# Reviewing a minibinder against a bacterial CMP/dCMP-type deaminase

The target, a bacterial CMP/dCMP-type deaminase domain-containing protein: MSDQTKRSIMNVELPSWIAEWKAPEPHAGHEERMKAVIDLVRLNIRHRTGGPFASIIVNDDTGAVAGVGLNLVTSLNLSILHAEMVAIMMAEEAAGTWDLGATGRYTIYASAEPCAMCMGAIPWSGLRTLVIGARDEDIRAIGFDEGVKADNWIDGYAQRNIHVIRDVCRTESAAALKEYAASGGHIYNG

The starting design, a 63-residue minibinder: SKSMSPAAEFIFRIAMQRVFRMMENGDDPEEIKKIIRWMLKIAKRSKDPEVIRYLEELLKRLQ

Backbone model:
Amino acid sequence: MSDQTKRSIMNVELPSWIAEWKAPEPHAGHEERMKAVIDLVRLNIRHRTGGPFASIIVNDDTGAVAGVGLNLVTSLNLSILHAEMVAIMMAEEAAGTWDLGATGRYTIYASAEPCAMCMGAIPWSGLRTLVIGARDEDIRAIGFDEGVKADNWIDGYAQRNIHVIRDVCRTESAAALKEYAASGGHIYNG
Amino acid sequence: SKSMSPAAEFIFRIAMQRVFRMMENGDDPEEIKKIIRWMLKIAKRSKDPEVIRYLEELLKRLQ
């Protein structure tokens, strides 16, 4: 029977296998943190819970994980549930604020360069650093459309006090994208 | 009484696993307290008095 009294739009939950994921150590560097993100990518592929993308948000002072995101577009049938969006939603809901800067300084680790939607969302979140594994061309090489992005978007981020670091574990992250394509994974573009 | 959101419970579980392991290893108490203070800042926004009391008590034990 339909729920005609429901007042919420959605409930976004990470898959139950997330309990098996090992978070990076608090003092881990960017590479170790990105390897933990790539582990999430591979788990999402293996369990068939979404596309080959994952993100984590880390508090810069403590090294604690403040948010975890997976691509859940096809599993939850919501086009906006890119990994970065889910990570931001988790971190902001947990912190009770739309501006993470209210509770500290945070870095988002994205297994691959954000698409146009996520690139637009990140500046509103209060994040101060974006660390990227795979590049835009690595994503497009397996058929995903990243949308229209300004050529100088990294400079735009710098003007908004968001530091961008690219190519952290790029080879490993690009390999995970290829694994998804080779496994017959659905290429979701809309 | 109010409780933390599922998101806050998830990130706190990860953070607390690290705190307990750092305590077992004899890590620098100031590094452990940084994590607990961060969790406490979040718990106060959620207004969960049981979690706040627990974290405050844990901080006292690390003095």
């Amino acid at each position: 029977m339909s729920d005609q009294t429901k007042r919420s739009i959605m409930n976004v939950e990470l898959p139950s296998w997330i309990a098996e994921w090992k978070a990076p150590e608090p003092h881990a560097g960017h590479e170790e943190r990105m390897k933990a993100v790539i582990d999430l990518v591979r788990l999402n592929i293996r369990h068939r819970t979404g596309g080959p993308f994952a993100s984590i948000i880390v508090n810069d002072d403590t090294g604690a994980v403040a948010g975890v995101g997976l691509n859940l577009v096809t599993s939850l049938n919501l086009s906006i549930l890119h990994a970065e969006m889910v990570a931001i939603m988790m971190a902001e809901e947990a912190a009770g604020t739309w501006d993470l800067g209210a509770t500290g300084r945070y870095t988002i680790y994205a297994s691959a360069e954000p698409c146009a939607m996520c690139m637009g969302a990140i500046p509103w979140s209060g994040l101060r650093t974006l660390v990227i594994g795979a590049r835009d061309e690595d994503i497009r090489a397996i058929g995903f459309d990243e949308g229209v992005k300004a050529d100088n978007w990294i400079d735009g981020y710098a003007q908004r006090n968001i530091h961008v670091i690219r190519d952290v574990c790029r080879t490993e992250s690009a390999a995970a994208l290829k694994e998804y394509a080779a496994s017959g994974g659905h290429i979701y573009n809309g | 009484s109010k409780s933390m959101s599922p998101a806050a419970e998830f990130i706190f579980r990860i953070a607390m696993q690290r705190v307990f392991r750092m305590m077992e290893n004899g890590d620098d108490p100031e590094e452990i307290k940084k994590i607990i203070r961060w969790m406490l800042k979040i718990a106060k926004r959620s207004k969960d008095p049981e979690v706040i009391r627990y974290l405050e008590e844990l901080l006292k034990r690390l003095q």

The site combines a largely nonpolar helical patch on the target (M90, E93, A94, A95), a strand (A66 to V68) and loops that carry P26 and the acidic E25 and D61. In the starting design, binder helix 1 sets A7, F10 and I11 around target M90 and reaches target E25 with R18 and R21. Helix 2 lays W38 against target A64, A66 and Y106, with I42 and R45 near target A95.

Every structure and outcome here comes from a prediction model, and no binding has been measured. Each mutant is built on the current lead, the best design so far, and compared with it.

## Helix 2 and the target's E25 loop

The first mutant changes R to Q at position 45 and S to Y at position 46, and it ranks worse. Binder R45 hydrogen-bonds to the backbone of target A95 and G96, which the shorter glutamine only grazes. The tyrosine adds a hydrogen bond to the backbone of target E93 and packs on A94, yet the pair brings no benefit. The starting design remains the lead.

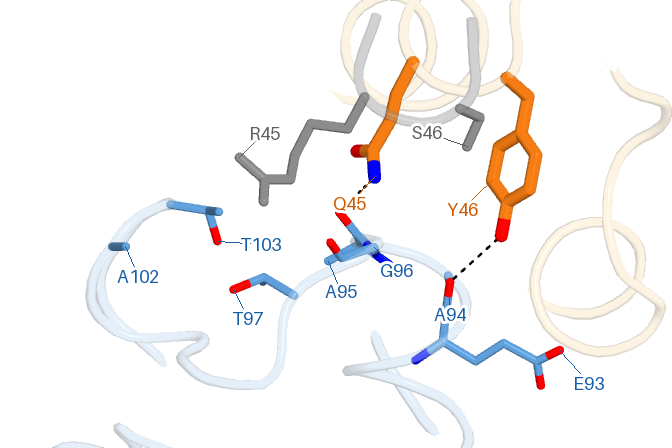
R to Q at position 45 and S to Y at position 46 near target E93 to T97, with old side chains gray, new ones orange and target residues blue. Throughout, dashed lines are the polar contacts of just the one model drawn; the text goes by what most predictions agree on, which may be fewer bonds.

Changing R to E at position 18 and E to A at position 31 is predicted to improve binding. Position 18 gives up its salt bridge to target E25 but stays on P26, while the alanine nearly loses touch with target H27. Binder I11, I14 and I35 gain packing on target G67, V65 and P26, respectively, so closer seating of the helices may outweigh the lost charge pair. Both substitutions carry forward.

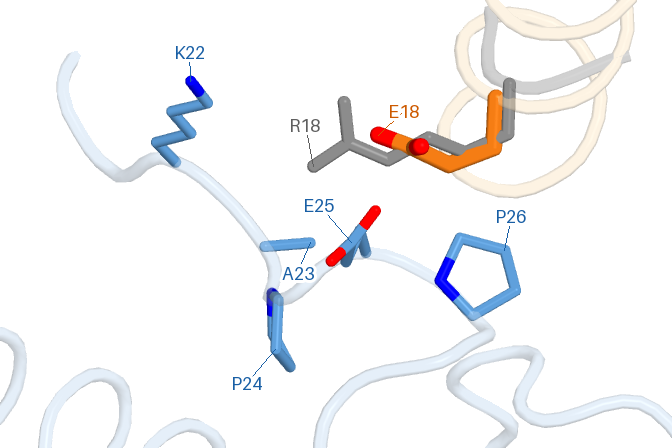
R to E at position 18, beside target K22 to P26.

## The nonpolar face of the binder

F to S at position 10, with K to V at position 34, is strongly disfavored by the calculation. The binder's phenylalanine fills a hydrophobic pocket formed by target L14, I18, V68 and M90, whereas serine just brushes M90. The valine rests on target T62 but cannot keep the lysine's salt bridge to D61. The emptied pocket is the likelier cost.

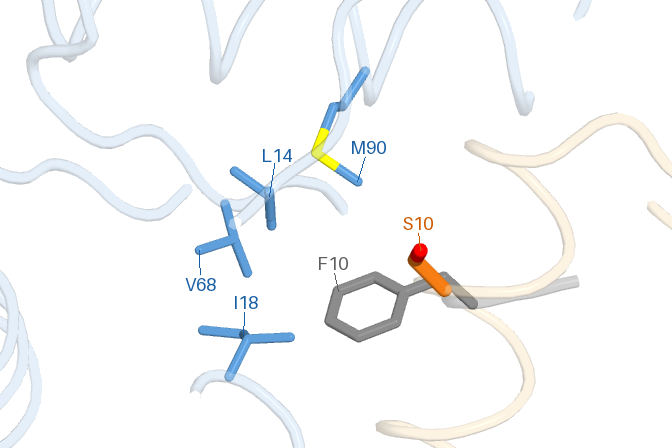
F to S at position 10, with target L14, I18, V68 and M90.

A mutant with A to S at position 8 and I to M at position 35 ranks far worse. The methionine keeps target P26 and adds A64, but the serine makes only faint contact with target A94, where alanine sat snugly. Binder A7 also comes away from target E93 and A94. A hydroxyl may disturb this close fit, although either substitution could be responsible.

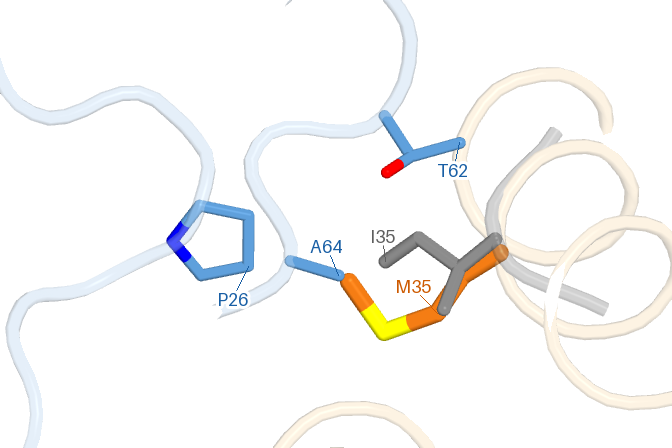
I to M at position 35, with target P26, T62 and A64.

Combining S to D at position 5, I to Q at position 35 and I to V at position 42 is predicted to impair binding severely. The model cannot place this mutant reliably, so its contacts cannot be read. In the lead, these residues touch target E93, P26 and the A95/T103 pair, respectively. Weakening the packing of both isoleucines is a plausible cause.

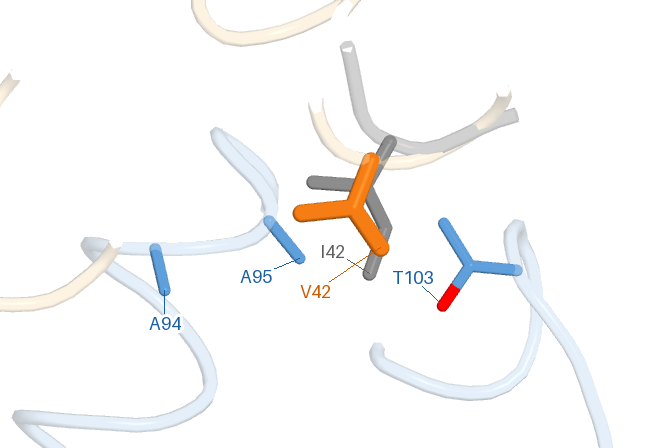
I to V at position 42, with target A94, A95 and T103.

S to D at position 5, I to V at position 11 and E to Q at position 18 together leave the ranking about the same. The aspartate lies near the like charge of target E93. The valine keeps target A66 and M90, exchanging V65 and G67 for A94, and the glutamine hydrogen-bonds to the backbone of target P24, G63 and V65. Gains and losses may cancel, and the lead is retained.

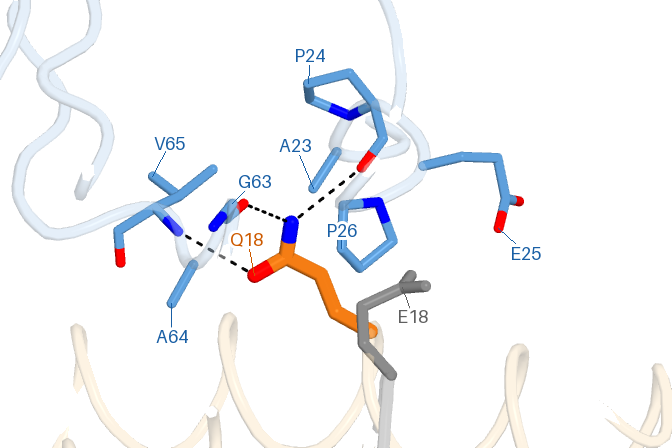
E to Q at position 18, with target A23 to P26 and G63 to V65.

## The rim near target D61 and T103

Changing K to A at position 34 and K to V at position 41 is about neutral in the calculation and is not adopted. The alanine drops the salt bridge to target D61, and the valine packs on target T103 as the lysine did. That bridge therefore looks dispensable, which points further to F10 as the cause of the earlier loss.

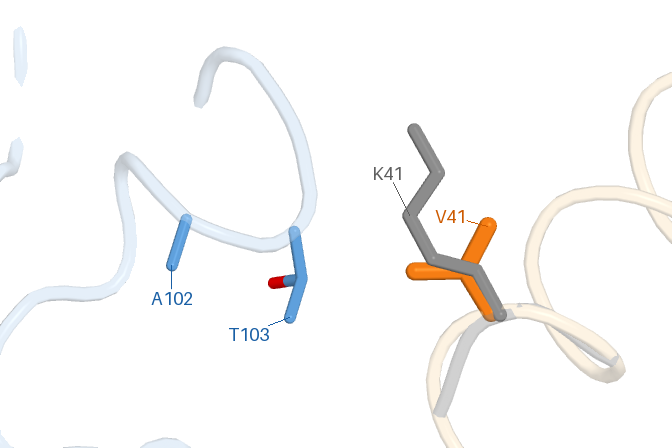
K to V at position 41, beside target A102 and T103.

## Helix 1 along target M90 and the strand

A to E at position 7, A to V at position 31 and I to L at position 42 give a mutant that ranks much worse. The glutamate loses alanine's contact with target A94 and brings a negative charge next to target E93. The valine has no stable partner, and the leucine preserves the packing on target A95 and T103. Crowding and repulsion at position 7 are the most evident suspects.

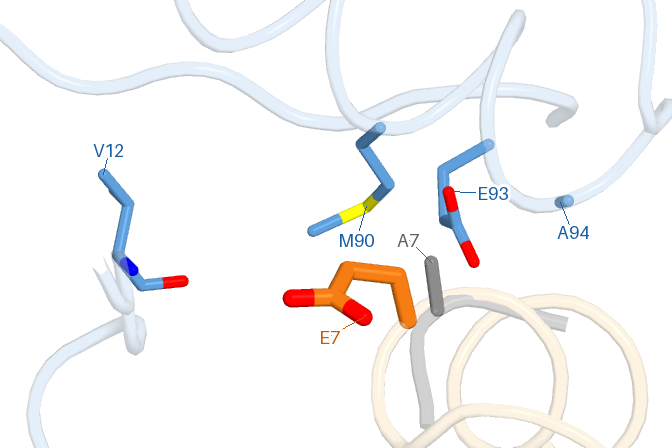
A to E at position 7, with target V12, M90, E93 and A94.

I to Q at position 11, paired with I to A at position 35, is heavily disfavored by the calculation. No dependable binding mode emerges. In the lead, binder I11 covers target V65 to G67 and M90, and I35 rests on target P26. A polar amide probably suits that nonpolar surface poorly, while alanine removes bulk from the other helix.

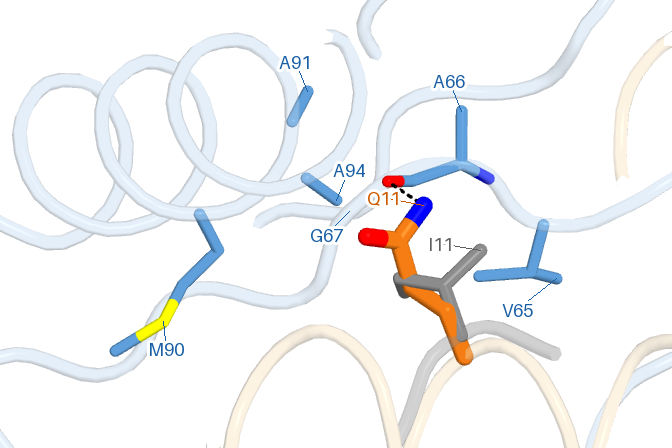
I to Q at position 11, with target V65 to G67, M90, A91 and A94.

I to L at position 14 and A to N at position 15 are predicted to improve binding. The isoleucine touched only target V65, while leucine, branching farther from the backbone, also reaches W21 and A23. Where alanine had no steady partner, asparagine packs on target A64 and hydrogen-bonds to the backbone of V65. Either gain could matter, and this mutant becomes the current lead.

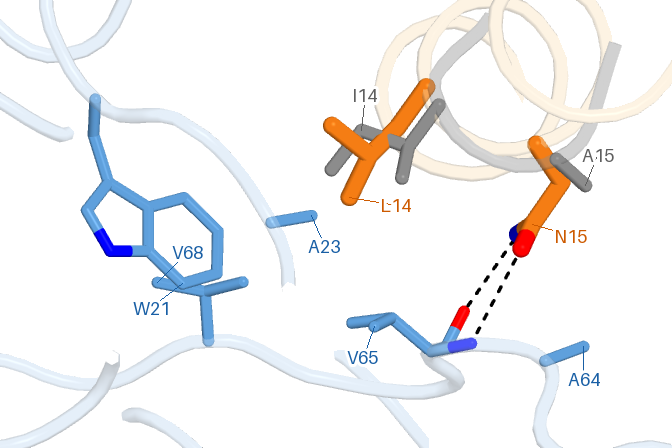
I to L at position 14 and A to N at position 15, with target W21, A23, A64, V65 and V68.

A mutant carrying A to F at position 7, A to F at position 8 and I to T at position 11 ranks worse. Binder F7 reaches target V12 and M89 but loses A94, while F8 and T11 keep their predecessors' partners. The contacts alone do not explain the drop. The rings may be too bulky, or threonine too polar against target M90.

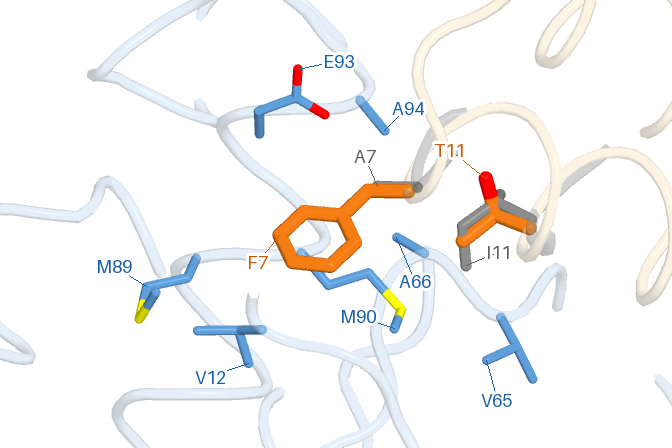
A to F at position 7 and I to T at position 11, with target V12, V65, A66, M89, M90, E93 and A94.

## Helix 2 and the edges of the site

With K to T at position 41 and R to Q at position 45, predicted binding is essentially unchanged, and the lead stays. The threonine leaves target T103, and the glutamine packs on target A95 without arginine's backbone hydrogen bonds. Both long basic residues seem replaceable, which casts suspicion on the tyrosine in the first mutant, although that was built on a different lead.

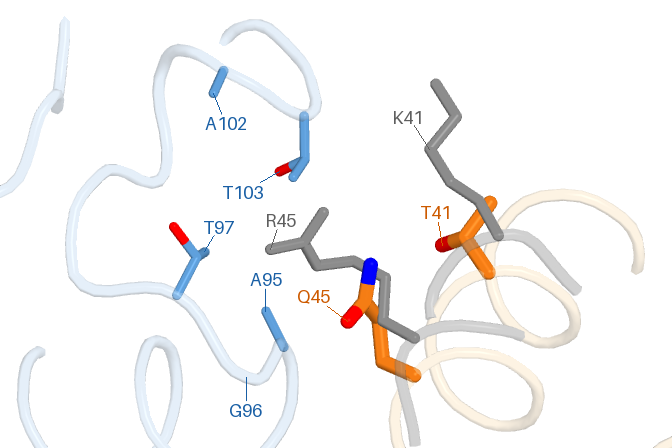
R to Q at position 45 and K to T at position 41, with target A95 to T97, A102 and T103.

A to G at position 7, with K to Y at position 34, is predicted to impair binding sharply. Glycine scarcely meets target M90, E93 and A94, all of which alanine packed against. The tyrosine lies on target D61 and T62 without the salt bridge. Since that bridge appeared expendable earlier, the lost methyl group and glycine's poor helix propensity are the likelier explanation.

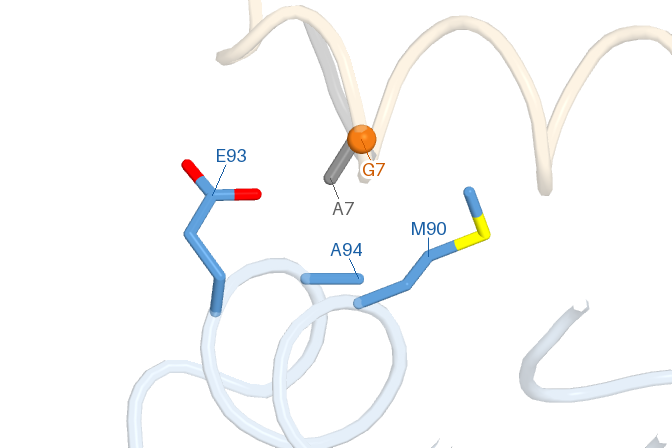
A to G at position 7, with target M90, E93 and A94.

R to Q at position 21 and I to H at position 35 rank about level with the current lead, which is kept. Neither residue at position 21 holds a steady contact here. The histidine keeps target P26 and adds A64, so position 35 evidently can accept a somewhat polar ring.

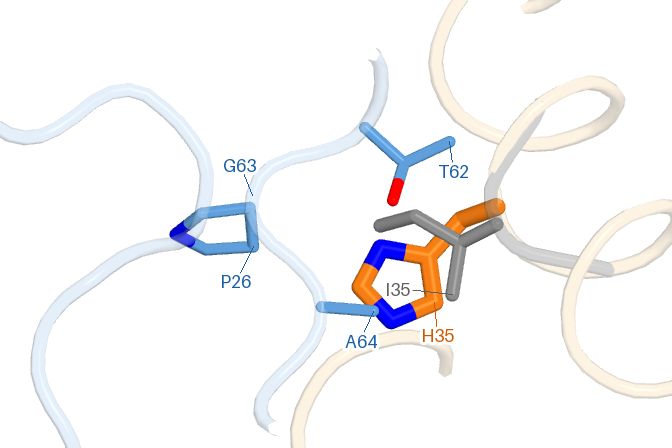
I to H at position 35, with target P26 and T62 to A64.

## The target's I18 pocket and P26 loop

F to I at position 10 and E to D at position 18 are disfavored by the calculation. The isoleucine keeps target L14 and M90 but no longer reaches I18 or V68. The aspartate still touches target P26, while binder L14 loses target A23 and V65. As with serine, a smaller residue at position 10 probably underfills the pocket.

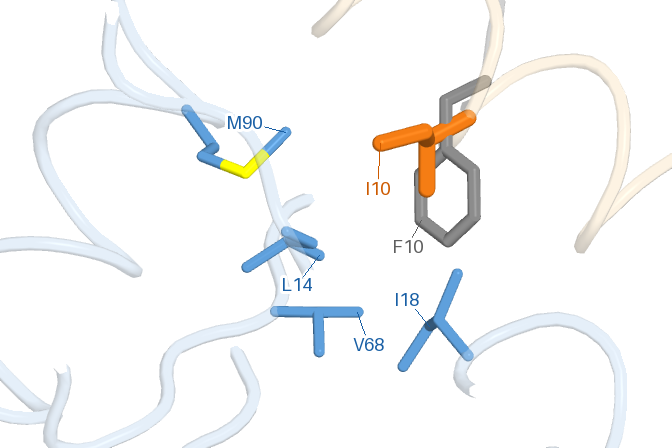
F to I at position 10, with target L14, I18, V68 and M90.

E to T at position 18, N to R at position 25 and M to L at position 39 are together favored by the calculation. The threonine stays on target P26 and removes a negative charge near target E25. The arginine forms a salt bridge to E25, where asparagine had no steady contact, and position 39 remains off the interface. Better charge pairing is a reasonable inference, and all three substitutions are kept.

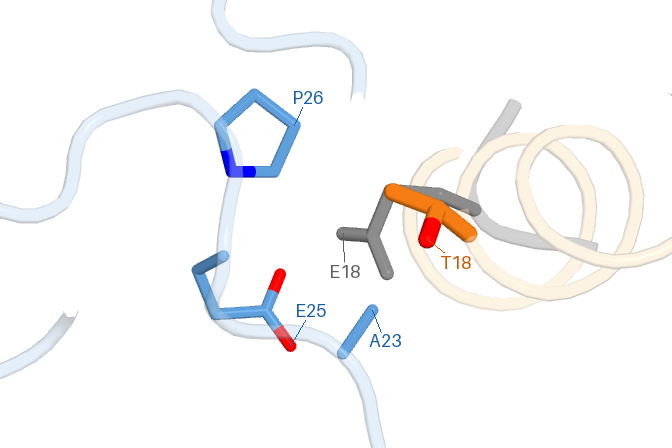
E to T at position 18, with target A23, E25 and P26.

## What the target wants from a binder

That last mutant is the best overall. It ranks far better than the start, has a confidently predicted interface, and carries L14, N15, T18, R25, A31 and L39 as its changes.

The final design: SKSMSPAAEFIFRLNMQTVFRMMERGDDPEAIKKIIRWLLKIAKRSKDPEVIRYLEELLKRLQ

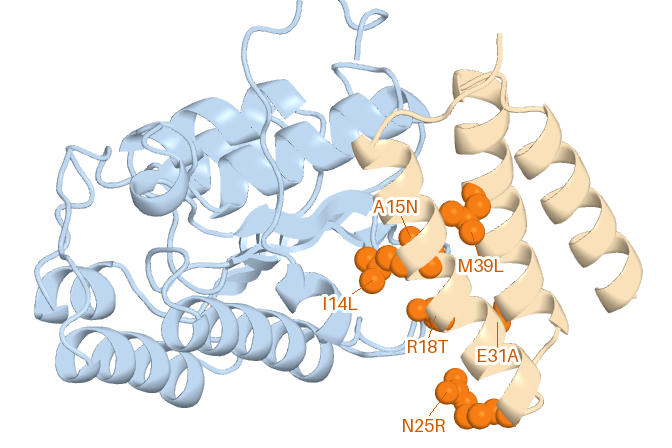
The whole final complex, with the target pale blue, the binder pale orange and side chains that differ from the start as orange spheres.

The predictions favor a nonpolar center on binder helix 1: alanines at positions 7 and 8 against the target's M90 to A94 patch, phenylalanine at 10 to fill the pocket, and a branched hydrophobic residue at 11. They also favor binder L14 with N15, which meet target W21 and the V65 backbone, and T18 with R25 beside the acidic E25 loop. These preferences all come from combined substitutions.

On helix 2, binder W38 packs on target N59, T62, A64 and A66 and hydrogen-bonds to Y106, though it was never varied. Isoleucine or histidine serves at position 35, and the basic residues at 34, 41 and 45 appear to allow some replacement. The calculations argue against shrinking position 10, placing glycine, glutamate or a bulky ring at 7, or making 8 or 11 polar. Extra contacts at the rim do not appear to make up for a disturbed center.